# Mutating a nanobody against SepF

The target is cell division protein SepF from Fusobacteriaceae: MVADNNNVDIVFLKPSKFEDCVICAKYIKEDKIVNMNLSQLDDKDSRRVLDYVAGAIFITKADIVNVGNRIFCSVPVNKSFLNETDRESVRDYETEEEIIRG

The starting nanobody, numbered sequentially along its chain, is: QLQLVESGGGLVQAGGSMRLSCAASGSIGFHQMGWHRQAPGKQRELVAAILFSVTKYDDSVKGRFTISRDNTKNTVYLQMNSLKVEDTAVYYCARRVYRNGRFYDYWGQGTQVTVSS

In silico complex, binder last:
């Protein structure tokens, strides 16, 4: 699926199981923008994936952006982006809370 | 606008314990939250941070301080045990957000912690 990533700035991932968190963390450690669609995971496994990648995020000084609809994007601190979703919907808040409670 | 309000500070004897609270006016669940402190004449320094369930601590407080949060109450906590005089500082709650390719730290007003010998 992923081709030569030497020239790739952003990676889109859709983990289907918790163990896919290793691939998410790999690209975060490579300072890629990593878009993680957690819609195939239940709330418990989504929390486990986010907890796993949180370590990589702390180490690389990335941050995580809630894009909505169970999609989270890890962005390295030195990358530019624009988030036009800052008018947050109640649905996004409820999804985030479900995952965190877990 | 996000507001962070710290509480729980005060005077405590060395060896004692204290819990700080930080109430947020909005959701904190997916944001990096943290506690920083500033002693007189010193620069503000990170004490502890939390992202989801993962925590990180300054070496000077490891084993003594615990950061936690309750996302249903939008509140972050700092449990401080085995307090030392050198822990005396104003403690600030912080939230890190990304906007326009930069990050910003939002700060509370701070709460004073004074540890007496």
């Amino acid at each position: 699926m992923v081709a030569d990533n030497n020239n790739v700035d952003i990676v889109f991932l859709k983990p289907s199981k918790f163990e896919d968190c290793v691939i998410c963390a790999k690209y975060i450690k490579e300072d890629k923008i990593v878009n993680m669609n957690l819609s195939q995971l239940d709330d418990k496994d989504s929390r486990r994936v986010l907890d796993y990648v949180a370590g990589a995020i702390f180490i690389t000084k990335a941050d995580i952006v809630n894009v909505g609809n169970r999609i989270f994007c890890s962005v390295p601190v030195n990358k530019s982006f624009l988030n036009e979703t800052d008018r947050e919907s109640v649905r996004d808040y409820e999804t985030e809370e479900e995952i965190i409670r877990g | 606008q996000l507001q962070l309000v710290e509480s729980g500070g005060g005077l405590v004897q060395a060896g004692g314990s204290m819990r700080l609270s930080c109430a947020a006016s909005g959701s904190i669940g997916f944001h990096q939250m943290g506690w920083h402190r500033q002693a007189p004449g010193k620069q503000r320094e990170l004490v502890a941070a939390i992202l989801f369930s993962v925590t990180k601590y300054d070496d000077s407080v490891k084993g003594r301080f615990t950061i936690s949060r309750d996302n249903t109450k939008n509140t972050v906590y700092l449990q401080m045990n085995s307090l030392k005089v050198e822990d005396t500082a104003v403690y600030y709650c912080a939230r890190r957000v990304y906007r326009n390719g930069r990050f910003y730290d939002y700060w509370g007003q701070g709460t004073q912690v004074t540890v007496s010998s």

All structures and outcomes here are computed predictions, and none has been measured experimentally.

## CDR2 and its neighbouring loops

Q: How would K56S change the interaction with the target?

A: It likely wouldn't, as predicted binding is about the same. In CDR2, serine rests against target F58 as lysine does, which suggests that this contact needs no positive charge. The starting nanobody remains the baseline.

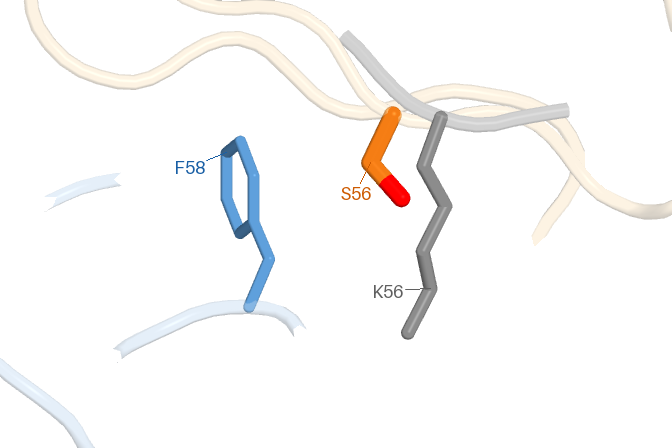
K56S beside target F58, with the old side chain in gray, the new one in orange and the target in blue. Dashes in these pictures mark polar contacts in a single prediction; the text goes by what most predictions agree on, which may be fewer bonds.

Q: If Q32I were made, would binding suffer?

A: Yes, it is predicted to suffer. Binder Q32 in CDR1 also lies against target F58, and with isoleucine the complex cannot be modelled reliably. Glutamine's flexibility or polar tip may matter even beside an aromatic ring.

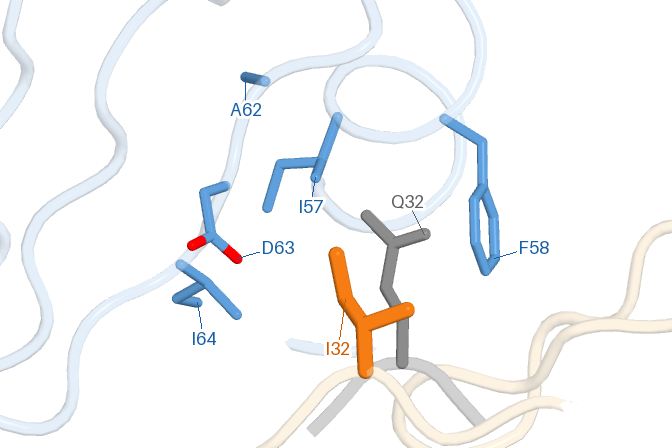
Q32I among target I57, F58, D63 and I64.

Q: Which word fits the R96Y mutant's binding, stronger or weaker?

A: Weaker, by prediction, with no dependable bound structure. Binder R96 in CDR3 has no stable target contact in the baseline, so the contacts do not explain the loss.

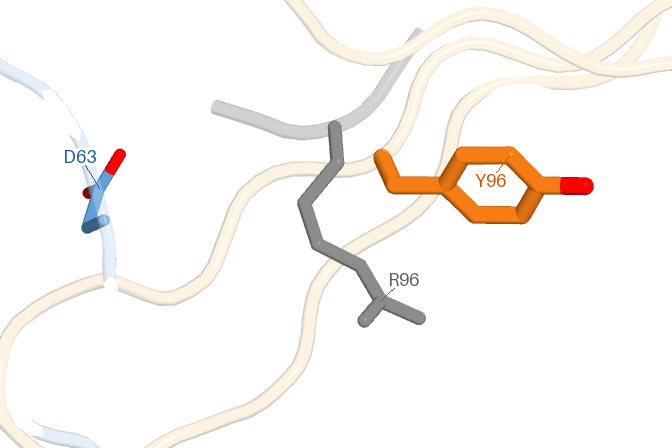
R96Y near target D63.

Q: Does S53A+F103T do anything to binding at all?

A: Not really; it is predicted to be neutral and is not kept. Alanine at CDR2 position 53 gives up side-chain hydrogen bonds to target R47 and D51 but retains the backbone bond to D51, so the hydroxyl looks dispensable. CDR3 position 103 makes no lasting contact either way.

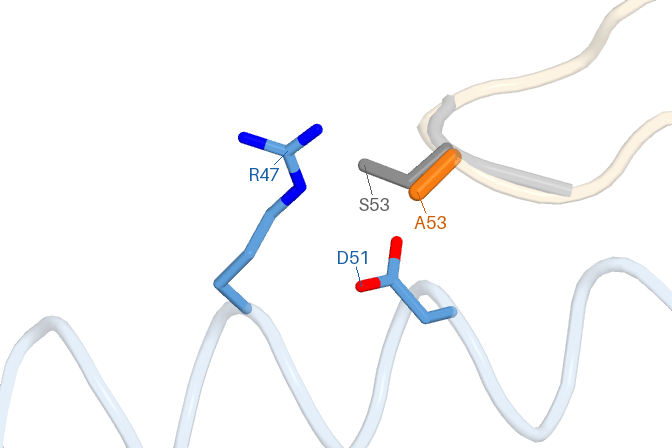
S53A near target R47 and D51, with the old binder overlaid on the new pose.

Q: How would F52V+S53T change the interaction?

A: It would greatly weaken predicted binding. In the baseline, binder F52 sits against target L50 and I64 while S53 bonds to target R47 and D51; the mutant has no convincing placement. Valine may be too small, or two beta-branched residues may strain the loop.

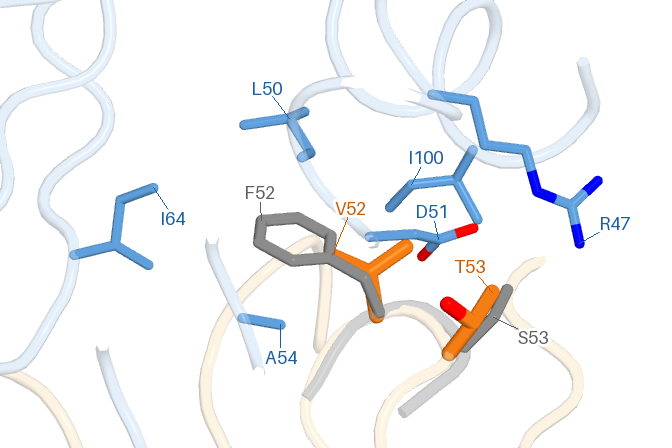
F52V+S53T overlaid on the earlier pose, near target R47, L50, D51 and I64.

## CDR3, CDR1 and the hydrophobic patch

Q: If Y98N were made, would binding suffer?

A: No, predicted binding improves greatly, and this mutant becomes the baseline. The CDR3 tyrosine lies against target D63 and V77, whereas asparagine meets target F81. The nanobody shifts, bringing its Q32 and R96 onto target D63 and its L51 onto target I64. The smaller residue may let the whole binding face settle more closely.

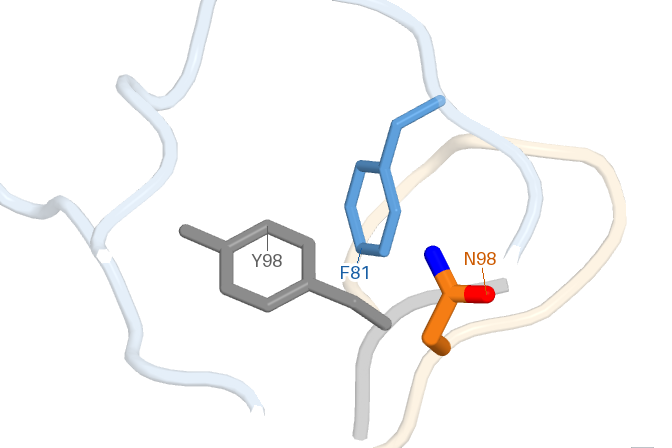
Y98N beside target F81, with the old binder overlaid on the new pose.

Q: Is binding stronger or weaker with L51M+F52V?

A: Much weaker, by prediction. Binder L51 normally touches target A54, I57, F58 and I64, with its neighbour F52 on target L50 and I64. No reliable complex emerges once both change. F52V has now appeared in two large losses, making it a suspect, although neither mutant isolates it.

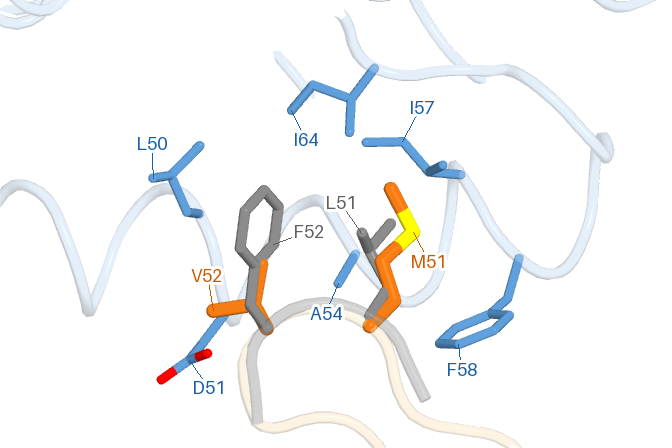
L51M+F52V among target L50, A54, I57, F58 and I64.

Q: Does F30D do anything to binding?

A: Yes, it strengthens predicted binding and joins the baseline. Like phenylalanine, aspartate at this CDR1 position touches target N66 and F72, but it also hydrogen-bonds to N66. Giving that amide a polar partner plausibly explains the gain.

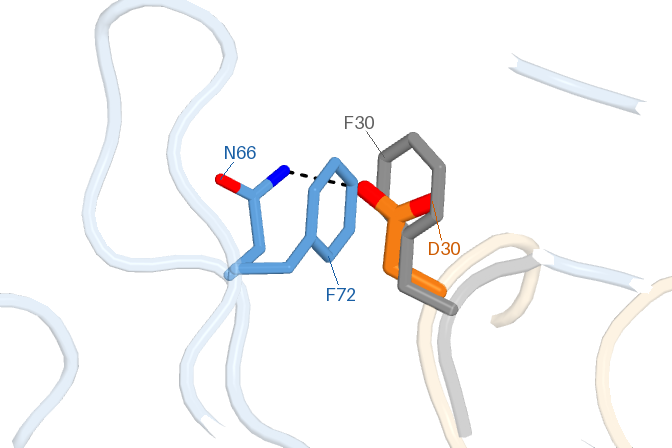
F30D beside target N66 and F72.

Q: How would L51W change the interaction?

A: It would sharply weaken predicted binding, leaving no trustworthy bound structure. Leucine fits among target A54, I57, F58 and I64, where a rigid indole is probably too bulky.

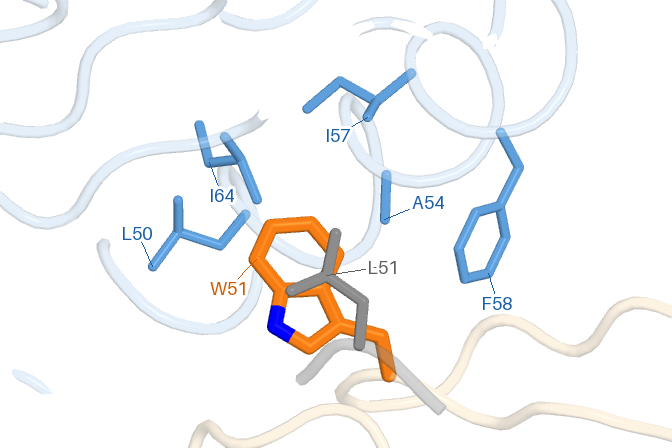
L51W among target L50, A54, I57, F58 and I64.

## Along CDR3

Q: If Y106Q were made, would binding suffer?

A: No, it is expected to hold steady, and the baseline is unchanged. Glutamine loses tyrosine's contacts with target V90 and E96, and the salt bridge from binder R95 to target E88 also goes. These contacts near the target's C-terminus appear to contribute little.

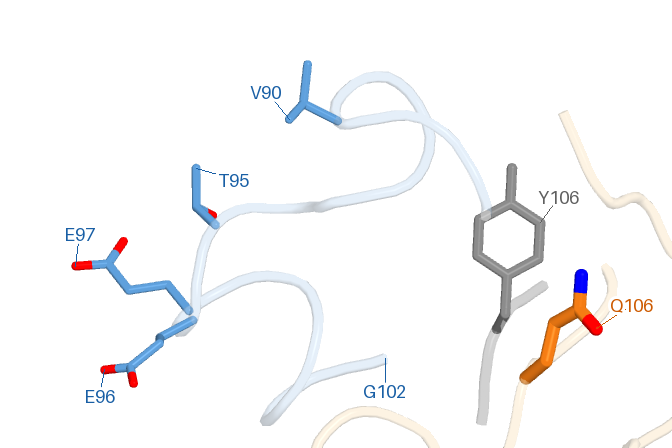
Y106Q near target V90, T95 and E96.

Q: Stronger or weaker: which describes binding with V97S?

A: Stronger, by prediction, and the mutation is carried forward. Valine only grazes target E88 and serine has no regular partner, so the benefit is probably indirect. As the pose adjusts, binder R96 forms a salt bridge with target D63, while binder N98 leaves target F81 to touch V65 and hydrogen-bond to the N66 backbone.

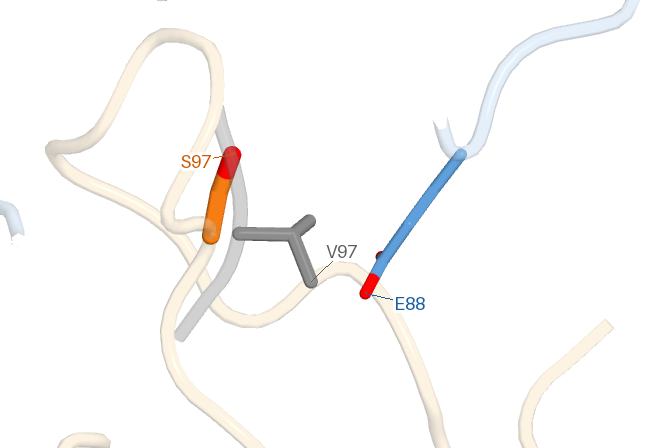
V97S near target E88.

Q: Does N98D+R102L affect binding at all?

A: Yes, it weakens predicted binding. Binder N98 hydrogen-bonds with target N66, N83 and D86, whereas aspartate loses these bonds and puts a negative charge near the acidic D86. Leucine also loses binder R102's bonds to target D63 and V77. Either mutation could be responsible.

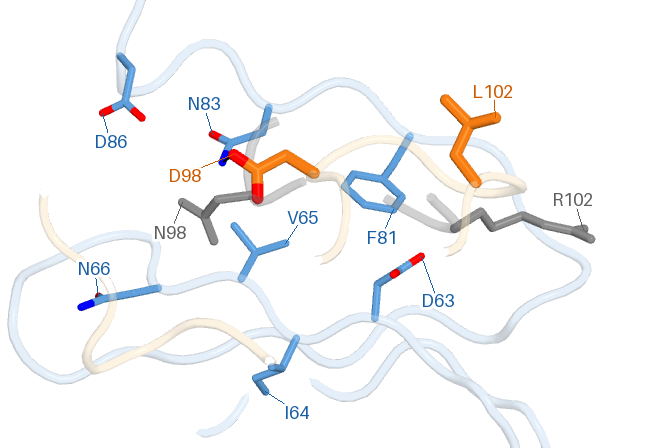
N98D+R102L near target D63, N66, N83 and D86.

## Around target F58 and the L82 to E84 loop

Q: How would A49I+R95N change the interaction?

A: It would weaken predicted binding. CDR2 position 49 touches target F58 before and after, while CDR3 position 95 has no stable contact in either form. The pose moves, and binder R102 loses its backbone bond to target D63. Crowding by isoleucine is possible, but its effect cannot be separated from that of R95N.

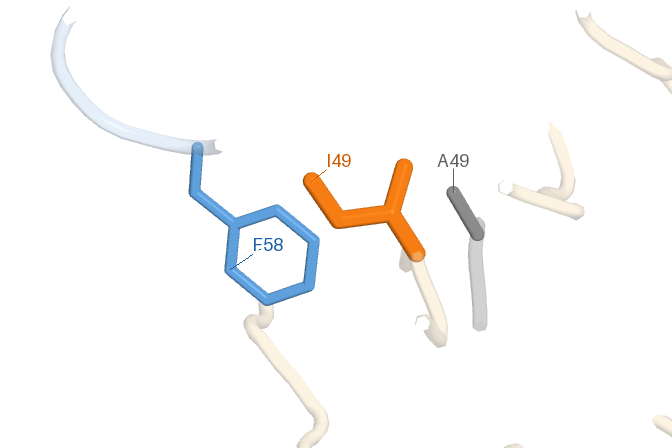
A49I beside target F58.

Q: If G29A+K56N were made, would binding suffer?

A: No, predicted binding improves, and both mutations enter the baseline. CDR1 position 29 still has no consistent partner, and binder position 56 stays against target F58. The pose shifts, but the contacts do not reveal why the pair helps or which mutation matters.

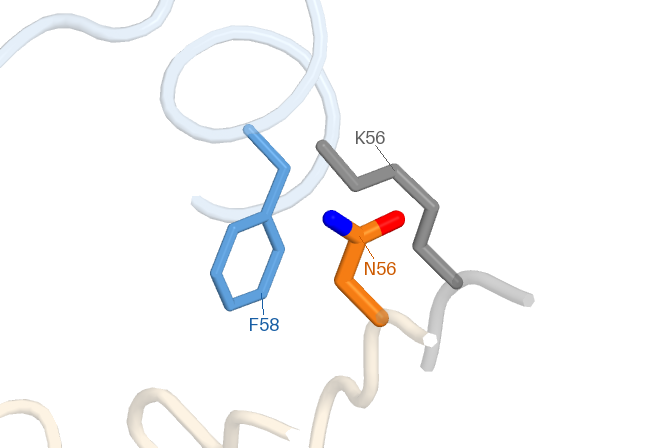
K56N beside target F58.

Q: Which word fits binding with R99Y+D105L, stronger or weaker?

A: Weaker, by a large predicted margin. In CDR3, R99 touches target L82, pairs backbones with N83 and forms a salt bridge with E84. Tyrosine instead lies against target S89, V90 and R91, and binder N98 and R102 lose hydrogen bonds too. Losing the arginine is a plausible cause, though D105L could alter the loop without contacting the target.

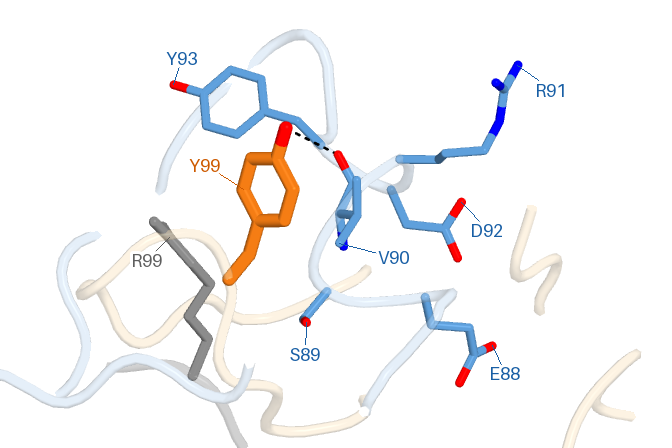
R99Y near target S89, V90 and R91, with the old binder overlaid on the new pose.

Q: Does N56Y do anything to binding?

A: Yes, it weakens predicted binding. Both residues touch target F58, so the contacts offer no clear reason. Since lysine, serine and asparagine are all accommodated here, a broad, rigid ring may fit less easily.

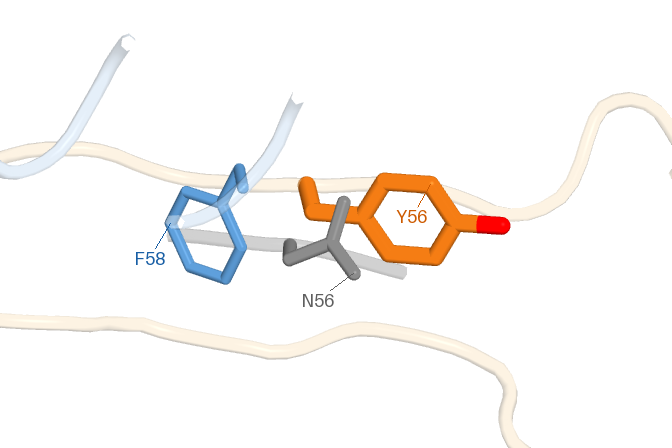
N56Y beside target F58.

## From CDR3 to the target helix

Q: How would R102E change the interaction?

A: It would weaken predicted binding. Binder R102 rests on target V77 and bonds through its backbone to target D63, and glutamate keeps neither contact. Binder N98 and R99 also lose contacts, suggesting that reversing the charge near an acidic surface unsettles CDR3.

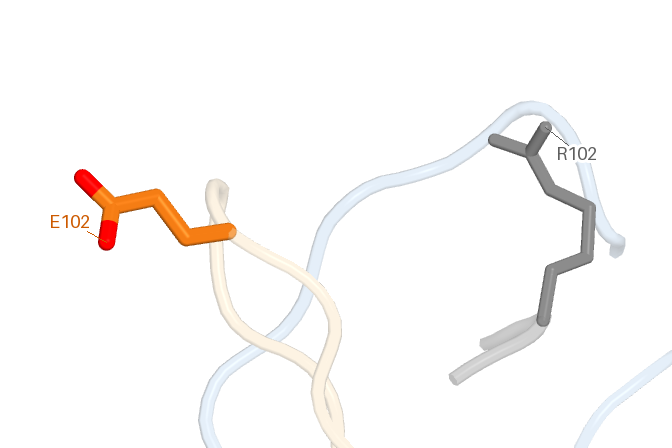
R102E, with the old binder overlaid on the new pose.

Q: If F52W were made, would binding suffer?

A: Yes, it is predicted to suffer. Tryptophan keeps phenylalanine's contacts with target L50, I64 and F72 and adds A54, but the nanobody shifts. The larger ring may reach more of the target at the expense of fit.

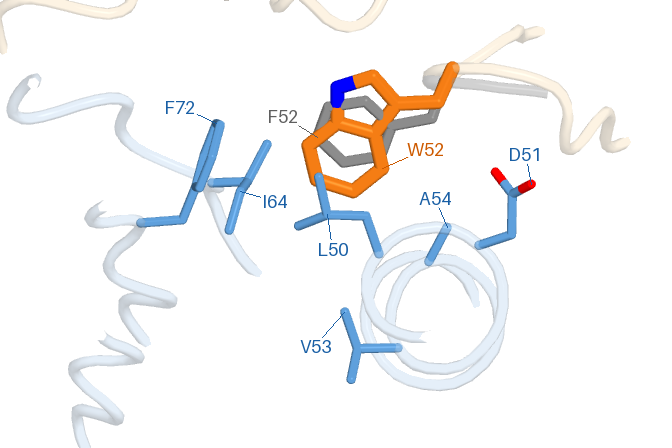
F52W among target L50, A54, I64 and F72.

Q: Is binding stronger or weaker with L51A?

A: Far weaker, by prediction. Alanine keeps target F58 but loses leucine's contacts with A54, I57 and I64, and binder N98 and R99 lose contacts as the pose moves. Together with L51W, this suggests a hydrophobic site sized for leucine.

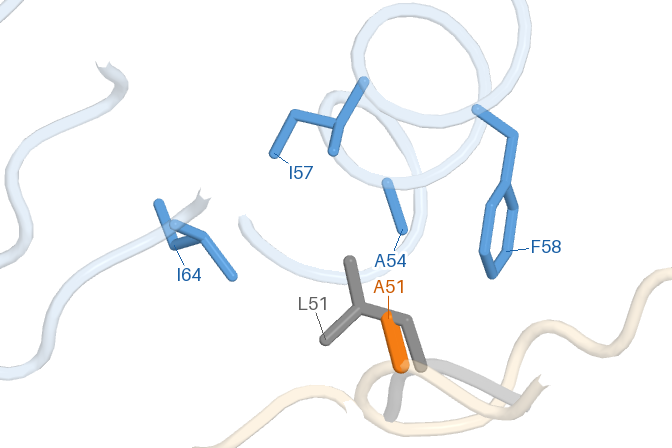
L51A among target A54, I57, F58 and I64.

## The whole interface

The best design carries G29A+F30D+K56N+V97S+Y98N. Its interface is modelled with confidence, and it is predicted to bind far better than the starting nanobody.

Its sequence is: QLQLVESGGGLVQAGGSMRLSCAASGSIADHQMGWHRQAPGKQRELVAAILFSVTNYDDSVKGRFTISRDNTKNTVYLQMNSLKVEDTAVYYCARRSNRNGRFYDYWGQGTQVTVSS

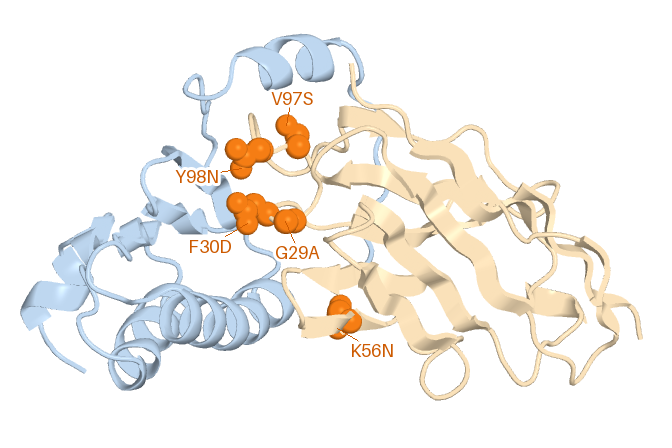
The final complex, with the target in pale blue, the binder in pale orange and the side chains that differ from the start as orange spheres.

The predictions favor a closely sized hydrophobic centre in CDR2: leucine at 51 against target A54, I57, F58 and I64, and phenylalanine at 52 against target L50, I64 and F72. Binder Q32, A49, V54 and N56 surround target F58, while the backbone of binder S53 bonds to target D51.

Around that centre, they favor polar side chains. Binder D30 and N98 hydrogen-bond to target N66, and serine at binder position 97 seems to help CDR3 settle. Binder R96 and R99 pair with target D63 and E84, respectively, and binder R102 contacts target D63 and V77.

They argue against shrinking or enlarging binder L51, replacing F52, or putting isoleucine at 32 or tyrosine at 56 or 98. Mutants that give up the arginines at 96, 99 or 102, or bring an acid to 98 or 102, are also predicted to bind less well.